Researcher: What is the target, and which antibody do we start from? I have these two entries.
Target, a bacterial enamine/imine deaminase: MLRALNPASVPASPFYAQGIEVTEPQRLVFVSGQVGVDSQGRTAEGIAAQAAQAVANLGAVLAEAGLGPESITKITIYLTDPANVEPFMAAAGPTLPPDPPATTLLIVQGLAAPDLLVEIEAIAVG
Starting antibody Fv, heavy and light chains: VH: QVQLVQSGSEVKKPGASVTVSCKASGYNSNNYLIHWVRQAPGQGLEWIGWIFMGDKSKNYGQKFEDRVSMTRETSISTAYMELRSLRSDDTAVYYCLTVIFDEGLYFDYWGQGTLVTVSS VL: DIQMTQSPSTLSASVGDRVTITCRASQTVYWLLAWYQQKPGKAPNILIYKAKMLANGVPARFSGGGSGTEFTLTISGLQPDDFATYYCQQGYQLPITFGQGTKVEIK

Folding the sequences together gives this model.
Amino acid sequence: MLRALNPASVPASPFYAQGIEVTEPQRLVFVSGQVGVDSQGRTAEGIAAQAAQAVANLGAVLAEAGLGPESITKITIYLTDPANVEPFMAAAGPTLPPDPPATTLLIVQGLAAPDLLVEIEAIAVG
Amino acid sequence: QVQLVQSGSEVKKPGASVTVSCKASGYNSNNYLIHWVRQAPGQGLEWIGWIFMGDKSKNYGQKFEDRVSMTRETSISTAYMELRSLRSDDTAVYYCLTVIFDEGLYFDYWGQGTLVTVSS
Amino acid sequence: DIQMTQSPSTLSASVGDRVTITCRASQTVYWLLAWYQQKPGKAPNILIYKAKMLANGVPARFSGGGSGTEFTLTISGLQPDDFATYYCQQGYQLPITFGQGTKVEIK
Repeated sequence: MLRALNPASVPASPFYAQGIEVTEPQRLVFVSGQVGVDSQGRTAEGIAAQAAQAVANLGAVLAEAGLGPESITKITIYLTDPANVEPFMAAAGPTLPPDPPATTLLIVQGLAAPDLLVEIEAIAVG
Repeated sequence: QVQLVQSGSEVKKPGASVTVSCKASGYNSNNYLIHWVRQAPGQGLEWIGWIFMGDKSKNYGQKFEDRVSMTRETSISTAYMELRSLRSDDTAVYYCLTVIFDEGLYFDYWGQGTLVTVSS
Repeated sequence: DIQMTQSPSTLSASVGDRVTITCRASQTVYWLLAWYQQKPGKAPNILIYKAKMLANGVPARFSGGGSGTEFTLTISGLQPDDFATYYCQQGYQLPITFGQGTKVEIK
């Protein structure tokens, strides 16, 4: 069972919950960071295309466990450039669930390869 | 207020190419997608692909991947869709549209449509 | 590709009626379902996004329901302006796909 934790003393956000409480999960699924690389090893060009590919890859990993995006409790987003925050939100925002997960977004010095702009990792429960 | 204005109707012969333009106004950022969708006469809607106005990001539907090119000119806020090797079954109204997610609010804007007729 | 199937294909109704249009997806699209209205000679216009959210400026007589593979659009108290064709659209998986449409006609 999942419960969003949004205390009145902490500013609300339409983009994420302040916390997600999990009680009596059957499974915990830890998803490695997903990047904008397709099954043929091609890196998508641009932040919006890499974000779309990374989200699709995340969905595919969850599907191996028979889980969908509603099972996600925590997402961590890594971007390599603060200028990409607004473009990333424009590309990904329209697909956000009505009850969003707990979320951390960070700007990092770089990812595993220089052409990677975004990486998304997640924790899901079944 | 965002508005999308498309180029005028076109008549083409089989084997030719067509380019439809879509000019956006009323939004002061390049952080939006332009989707292209078509509707054959008396038929439903078919998605072609999208282009992001902020960088080189784009995605084409597999059906169109070999025949479509989408480009942008950010200085005039205009997206372009080129469809090559036209056939009679490419006759349709072609629409551009954008979805804008601003301050947690969802907006959907469509161009007026461009009729492309492919006939001998 | 995710196939979207609407029912009915055509619906005859009178002003004041409550009508319901159903959309079924061939696999789950979770909440990523939109409803559009299209009048002859015009571009579509969004009514509902994320299955249940009313788009800005859309009258409250429109409502969306469902999730996963089964979705509904309900018009409570049909008005003359509501005689149009309605499409559902999934945005979960590329290619984006639409239902075949439901024409709502005056009885």

Modeller: The enzyme belongs to a family that clears reactive enamine and imine intermediates. Residues are numbered sequentially along each chain. Structures and binding verdicts alike are computed predictions, not measurements.

Researcher: What does the site look like?

Modeller: It combines helix surface with loops. The heavy chain faces target E45 to A49, E86, P87, G93 and P94, while the light chain faces G68 to E70 and T95 to P98. Much of this is small or greasy, with exposed backbone and a few acids.

Researcher: Take heavy-chain N31F with light-chain W31V. What do the old residues do?

Modeller: Heavy-chain N31, in CDR1, rests against target E86 and P87. Light-chain W31, also in CDR1, covers P69, E70, L96, P97 and P98, and its side chain H-bonds to the backbone of T95 and L96. The pair ranks far lower, so the start remains the current lead. Neither new residue gets a reliable placement. Valine probably covers too little surface and cannot replace the H-bonds, though N31F may share the blame.

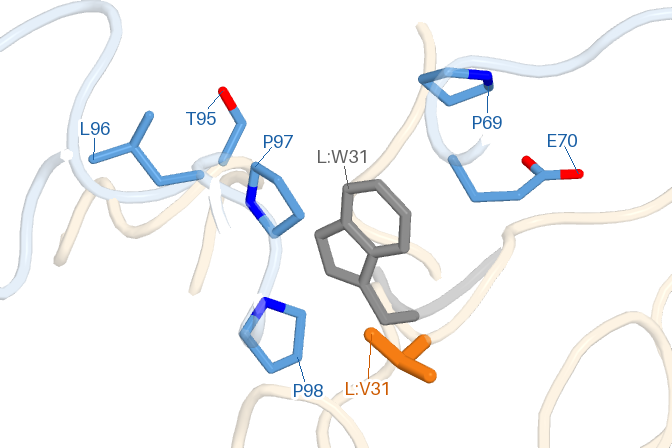
Light-chain W31V laid onto the earlier design's pose, with the old side chain gray, the new one orange and target P69, E70, T95, L96, P97 and P98 blue. The close-ups each come from a single predicted structure, whose polar contacts are dashed; the description keeps to bonds found in a majority of the models.

Researcher: Next, heavy-chain D55E with light-chain W31I?

Modeller: Heavy-chain D55, in CDR2, sits against target G46, and its side chain H-bonds to the backbone of I47. Light-chain W31 has the broad contacts just described. This design is predicted to be strongly deleterious, and the lead stands. The model cannot place either replacement with confidence. Isoleucine, like valine, lacks an aromatic ring and polar side-chain atoms, which may be the problem.

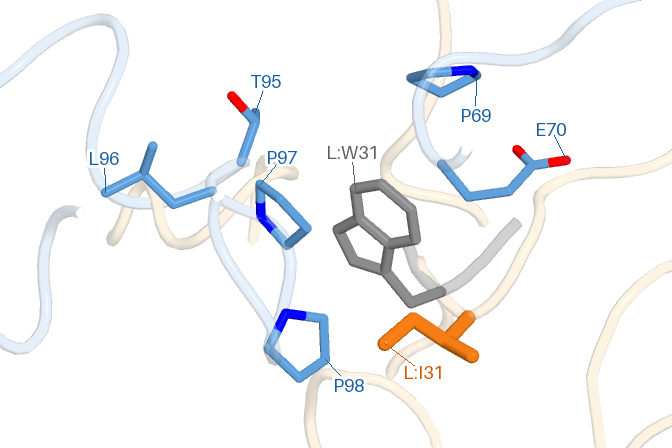
Light-chain W31I laid onto the earlier design's pose, near target P69, E70, T95, L96, P97 and P98.

Researcher: What about heavy-chain G104T with light-chain Y30N?

Modeller: Heavy-chain G104, in CDR3, only grazes target P14 and F15. Light-chain Y30, in CDR1, lies on G68, P69 and E70. Together the edits are expected to hurt badly, so neither is kept. T104 has no lasting contact, N30 keeps only P69, and light-chain W31 loses its H-bond to the T95 backbone. The smaller asparagine likely gives up tyrosine's coverage.

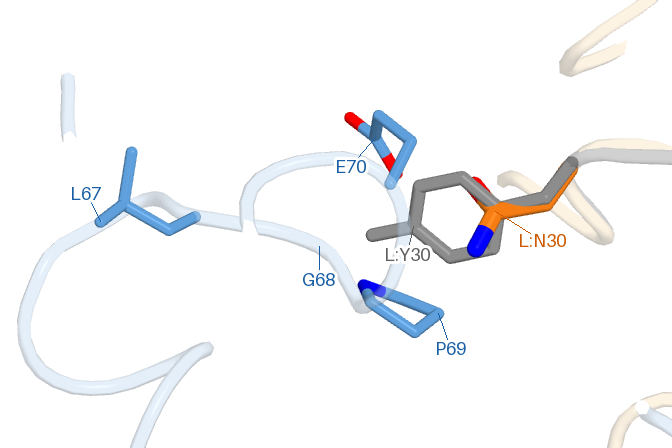
Light-chain Y30N beside target L67, G68, P69 and E70.

Researcher: And heavy-chain G104S with light-chain Y30K?

Modeller: The old contacts are the same: a light touch from heavy-chain G104, and a broader one from light-chain Y30. This design is predicted to diminish binding greatly, and the lead is unchanged. Neither new side chain settles into a dependable position. Lysine's positive charge might seem to suit target E70, but it may not make up for the lost aromatic ring.

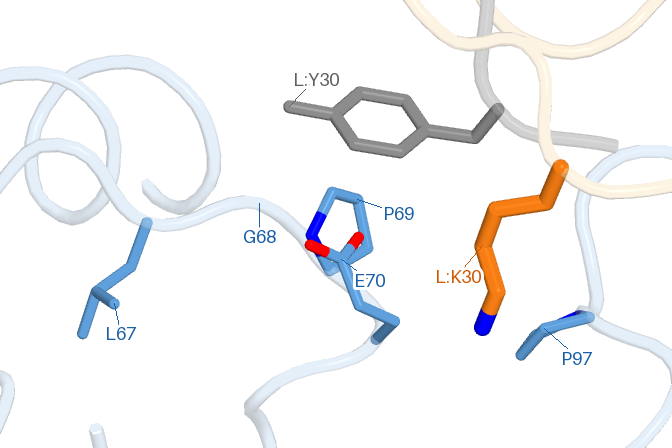
Light-chain Y30K beside target L67, G68, P69, E70 and P97.

Researcher: Now two heavy-chain edits, D55E/S57G. What does S57 do?

Modeller: It is a hub of CDR2. Its side chain H-bonds to the target backbone from E45 through A49, its own backbone pairs with that of E45, and it packs against G46, A48 and A49. D55 contributes its contacts at G46 and I47. The double edit ranks lower, a plain loss, and is dropped. E55 now only brushes N84, and G57 only skims E45 and A49. Glycine has no side chain to make those H-bonds, a likely cause, although D55E is not separated from it.

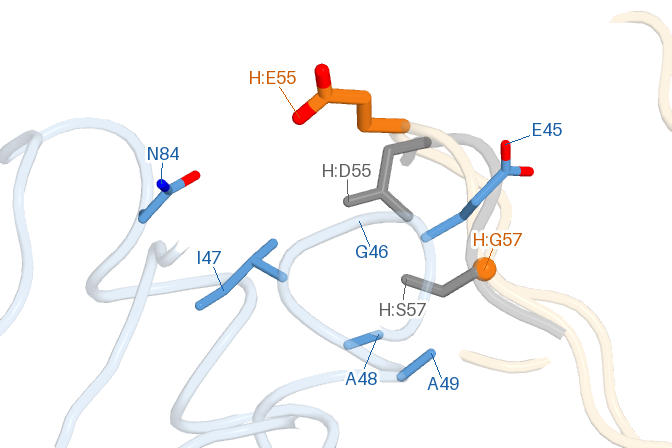
Heavy-chain D55E/S57G beside target E45, G46, I47, A48, A49 and N84.

Researcher: Heavy-chain L33A with light-chain W31Y?

Modeller: Heavy-chain L33, in CDR1, makes slight contact with target A48, while light-chain W31 holds its large patch from P69 to P98. The pair is predicted to be heavily deleterious, leaving the lead in place. Both new residues lack a trustworthy pose. Alanine is smaller than leucine and may leave a gap, but the pair cannot show which edit matters.

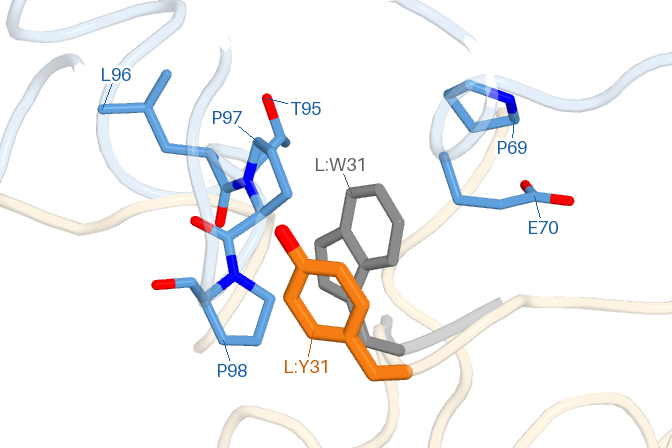
Light-chain W31Y laid onto the earlier design's pose, near target P69, E70, T95, L96, P97 and P98.

Researcher: Heavy-chain S57D/V99I?

Modeller: S57 has its network along target E45 to A49; V99, in CDR3, has no steady target contact. Binding is predicted to fall sharply, and the lead holds. The positions of D57 and I99 are both uncertain. Aspartate's negative charge may be unwelcome near target E45.

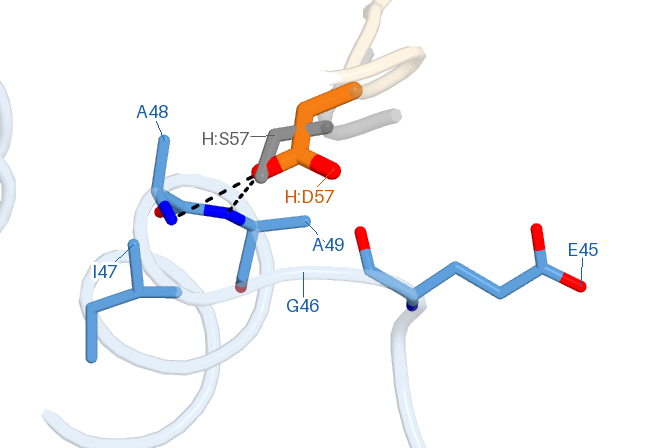
Heavy-chain S57D beside target E45, G46, I47, A48 and A49.

Researcher: Heavy-chain S57L with light-chain Y30R?

Modeller: That changes the serine hub on target E45 to A49 and the tyrosine over G68, P69 and E70. The design ranks far lower and goes no further. No firm placement emerges for L57 or R30. Leucine cannot form serine's side-chain H-bonds, a probable factor, with Y30R a second suspect.

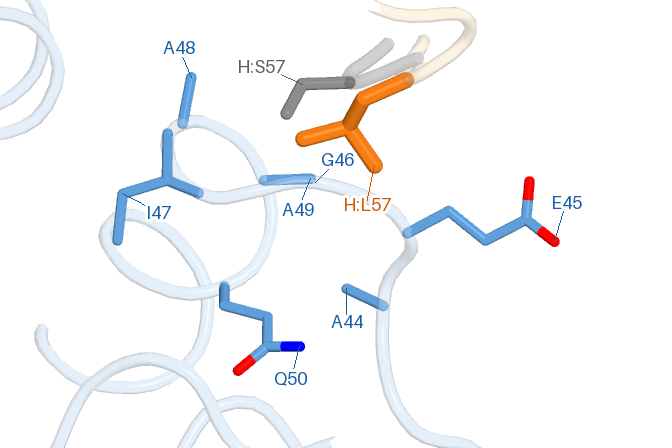
Heavy-chain S57L laid onto the earlier design's pose, near target A44, E45, G46, I47, A48, A49 and Q50.

Researcher: Heavy-chain F101N with light-chain Y30T?

Modeller: Heavy-chain F101, in CDR3, packs against target F15, G93 and P94; light-chain Y30 covers its usual patch. These edits are expected to hurt severely, and the lead survives. The model is unsure where either new side chain goes. Both swaps trade an aromatic ring for a small polar group, which probably suits this greasy surface poorly.

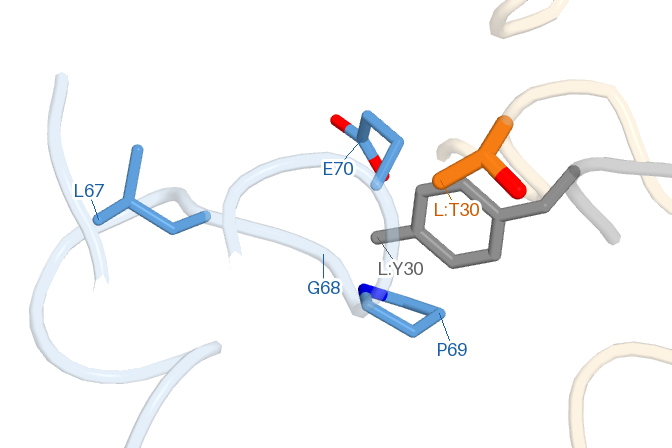
Light-chain Y30T beside target L67, G68, P69 and E70.

Researcher: Heavy-chain K56V with light-chain L54V?

Modeller: Heavy-chain K56, in CDR2, just grazes target E45, and light-chain L54, in CDR2, has no steady contact. This design ranks higher, a plain gain, so both edits carry forward into the new current lead. V56 now packs against E45, while V54 still touches nothing on the target. The closer fit of the compact valine may help, but the share owed to L54V is unknown.

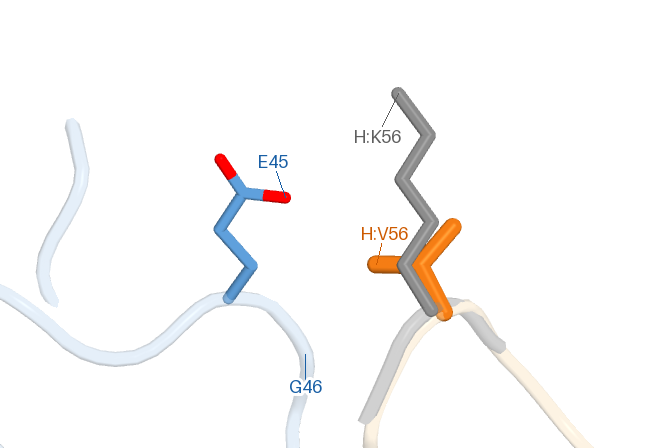
Heavy-chain K56V beside target E45 and G46.

Researcher: On that lead, heavy-chain N31R with light-chain Y30V?

Modeller: In this lead heavy-chain N31 packs against target P87, and light-chain Y30 against G68, P69 and E70. The pair is predicted to be strongly deleterious, so the lead keeps its asparagine and tyrosine. R31 still packs on P87, but V30 is left with a faint touch on P69. The loss of tyrosine's broad contact is the more visible change and perhaps the larger cause.

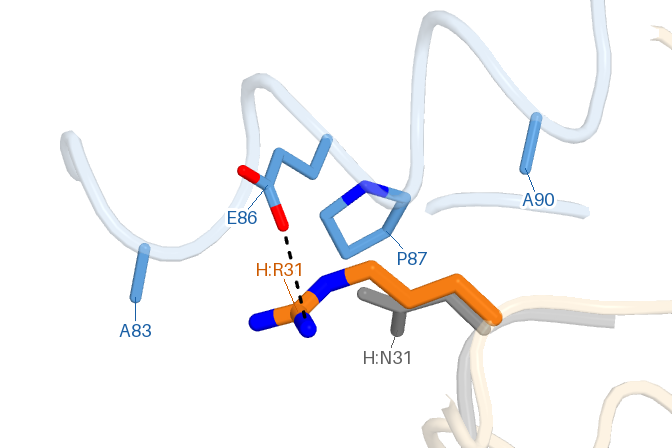
Heavy-chain N31R beside target A83, E86, P87 and A90.

Researcher: Heavy-chain D108A with light-chain W31Y?

Modeller: Heavy-chain D108, in CDR3, has no steady target contact. Light-chain W31 packs on target P69, E70, L96, P97 and P98 and H-bonds through its side chain to the T95 backbone. The pair is predicted to boost binding, a plain improvement, and both edits join the lead. Y31 keeps all of those contacts, and A108 still makes none. Nearby, the Y30 side chain gains an H-bond to the L67 backbone and packs on L67 but leaves E70, while the K50 side chain gains an H-bond to the P94 backbone. Tyrosine, aromatic and polar, is a plausible stand-in for tryptophan. W31Y lost earlier alongside L33A, so its partner or the changed background matters.

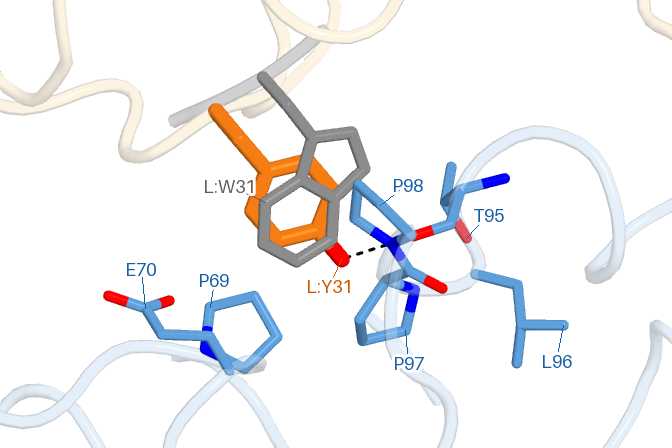
Light-chain W31Y beside target P69, E70, T95, L96, P97 and P98.

Researcher: Heavy-chain F107Y with light-chain I96W?

Modeller: Both sit in CDR3 loops, and neither has a steady target contact. The design is predicted to be beneficial, again by a plain margin, and both edits are carried forward. Y107 and W96 still do not touch the target, though heavy-chain L33 now packs on target A90. That one contact hardly explains the gain; an indirect effect on the loops is possible but unproven.

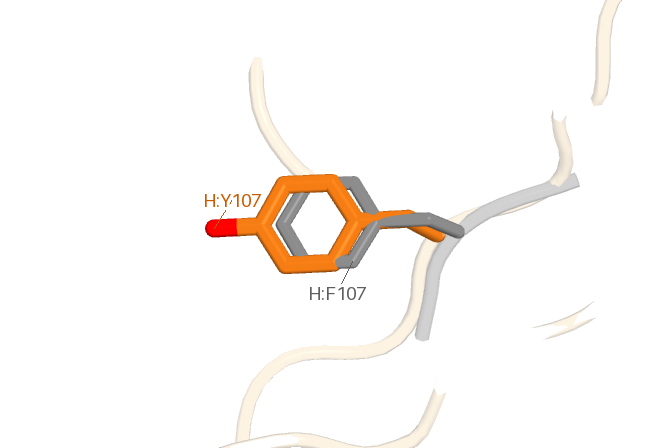
Heavy-chain F107Y, with no target residue close enough to be drawn.

Researcher: Heavy-chain F101Q with light-chain Y30N?

Modeller: In this lead heavy-chain F101 packs on target F15, G93, P94 and L96. The light-chain Y30 side chain H-bonds to the L67 backbone and packs on L67, G68 and P69. The pair ranks lower, a plain loss, and the lead stays put. Q101 keeps G93 and P94 but misses F15 and L96. N30 packs on P69 and gains an H-bond to E70, while heavy-chain L33 lets go of A90. The new H-bond apparently does not repay the lost aromatic contact.

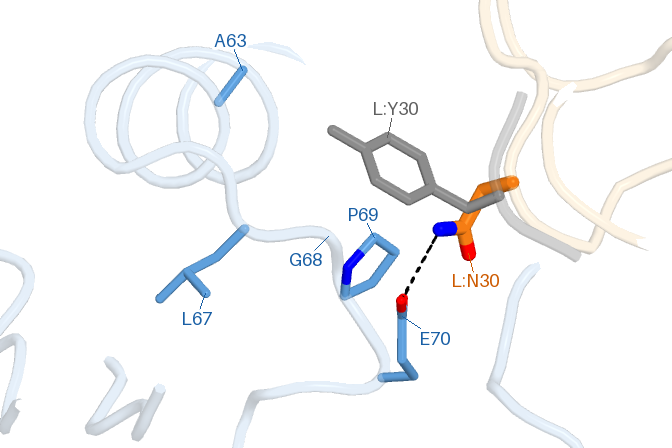
Light-chain Y30N beside target A63, L67, G68, P69 and E70.

Researcher: So which design finishes on top?

Modeller: The one carrying heavy-chain K56V/F107Y/D108A and light-chain W31Y/L54V/I96W. It is predicted to rank far above the start, with a confidently modelled interface.
Best design, heavy and light chains: VH: QVQLVQSGSEVKKPGASVTVSCKASGYNSNNYLIHWVRQAPGQGLEWIGWIFMGDVSKNYGQKFEDRVSMTRETSISTAYMELRSLRSDDTAVYYCLTVIFDEGLYYAYWGQGTLVTVSS VL: DIQMTQSPSTLSASVGDRVTITCRASQTVYYLLAWYQQKPGKAPNILIYKAKMVANGVPARFSGGGSGTEFTLTISGLQPDDFATYYCQQGYQLPWTFGQGTKVEIK

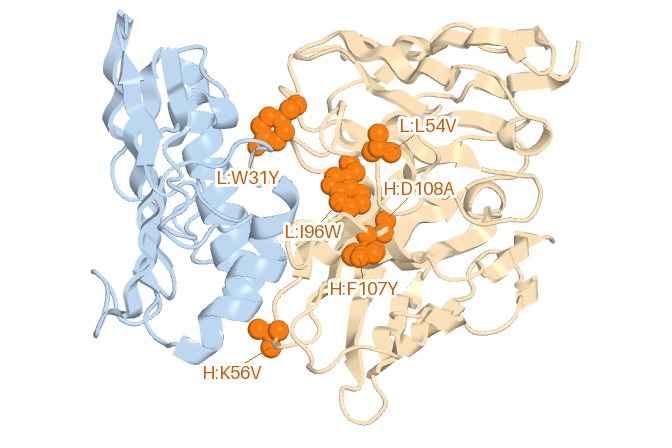
The whole final complex, with the target pale blue, the binder pale orange and the side chains that differ from the start as orange spheres.

Researcher: What does this target want from a binder?

Modeller: The predictions favor a small, H-bonding serine at heavy-chain 57, reading the target backbone from E45 to A49; glycine, aspartate and leucine all appear in losing pairs. Beside it, aspartate at 55 looks preferable to glutamate, and valine at 56 suits E45.

Aromatic side chains seem to matter at heavy-chain 101, against target F15, G93, P94 and L96, and at light-chain 30, over L67 to P69. Asparagine, lysine, arginine, threonine and valine at light-chain 30 all come with losses. Light-chain 31 favors tryptophan or tyrosine over valine or isoleucine, ideally with an H-bond to the T95 backbone.

Heavy-chain W50 and F52, on target A48, A49 and P87, and light-chain K50, bonding to the P94 and L96 backbone, also carry contacts, but no edit tests them. Heavy-chain N31 is best left alone for now, since phenylalanine and arginine both sit in losing designs.

What to avoid, then, is shrinking the aromatics or swapping serine 57. Every design changes two residues at once, so these remain leanings rather than isolated effects, and the gains from residues that never touch the target remain unexplained.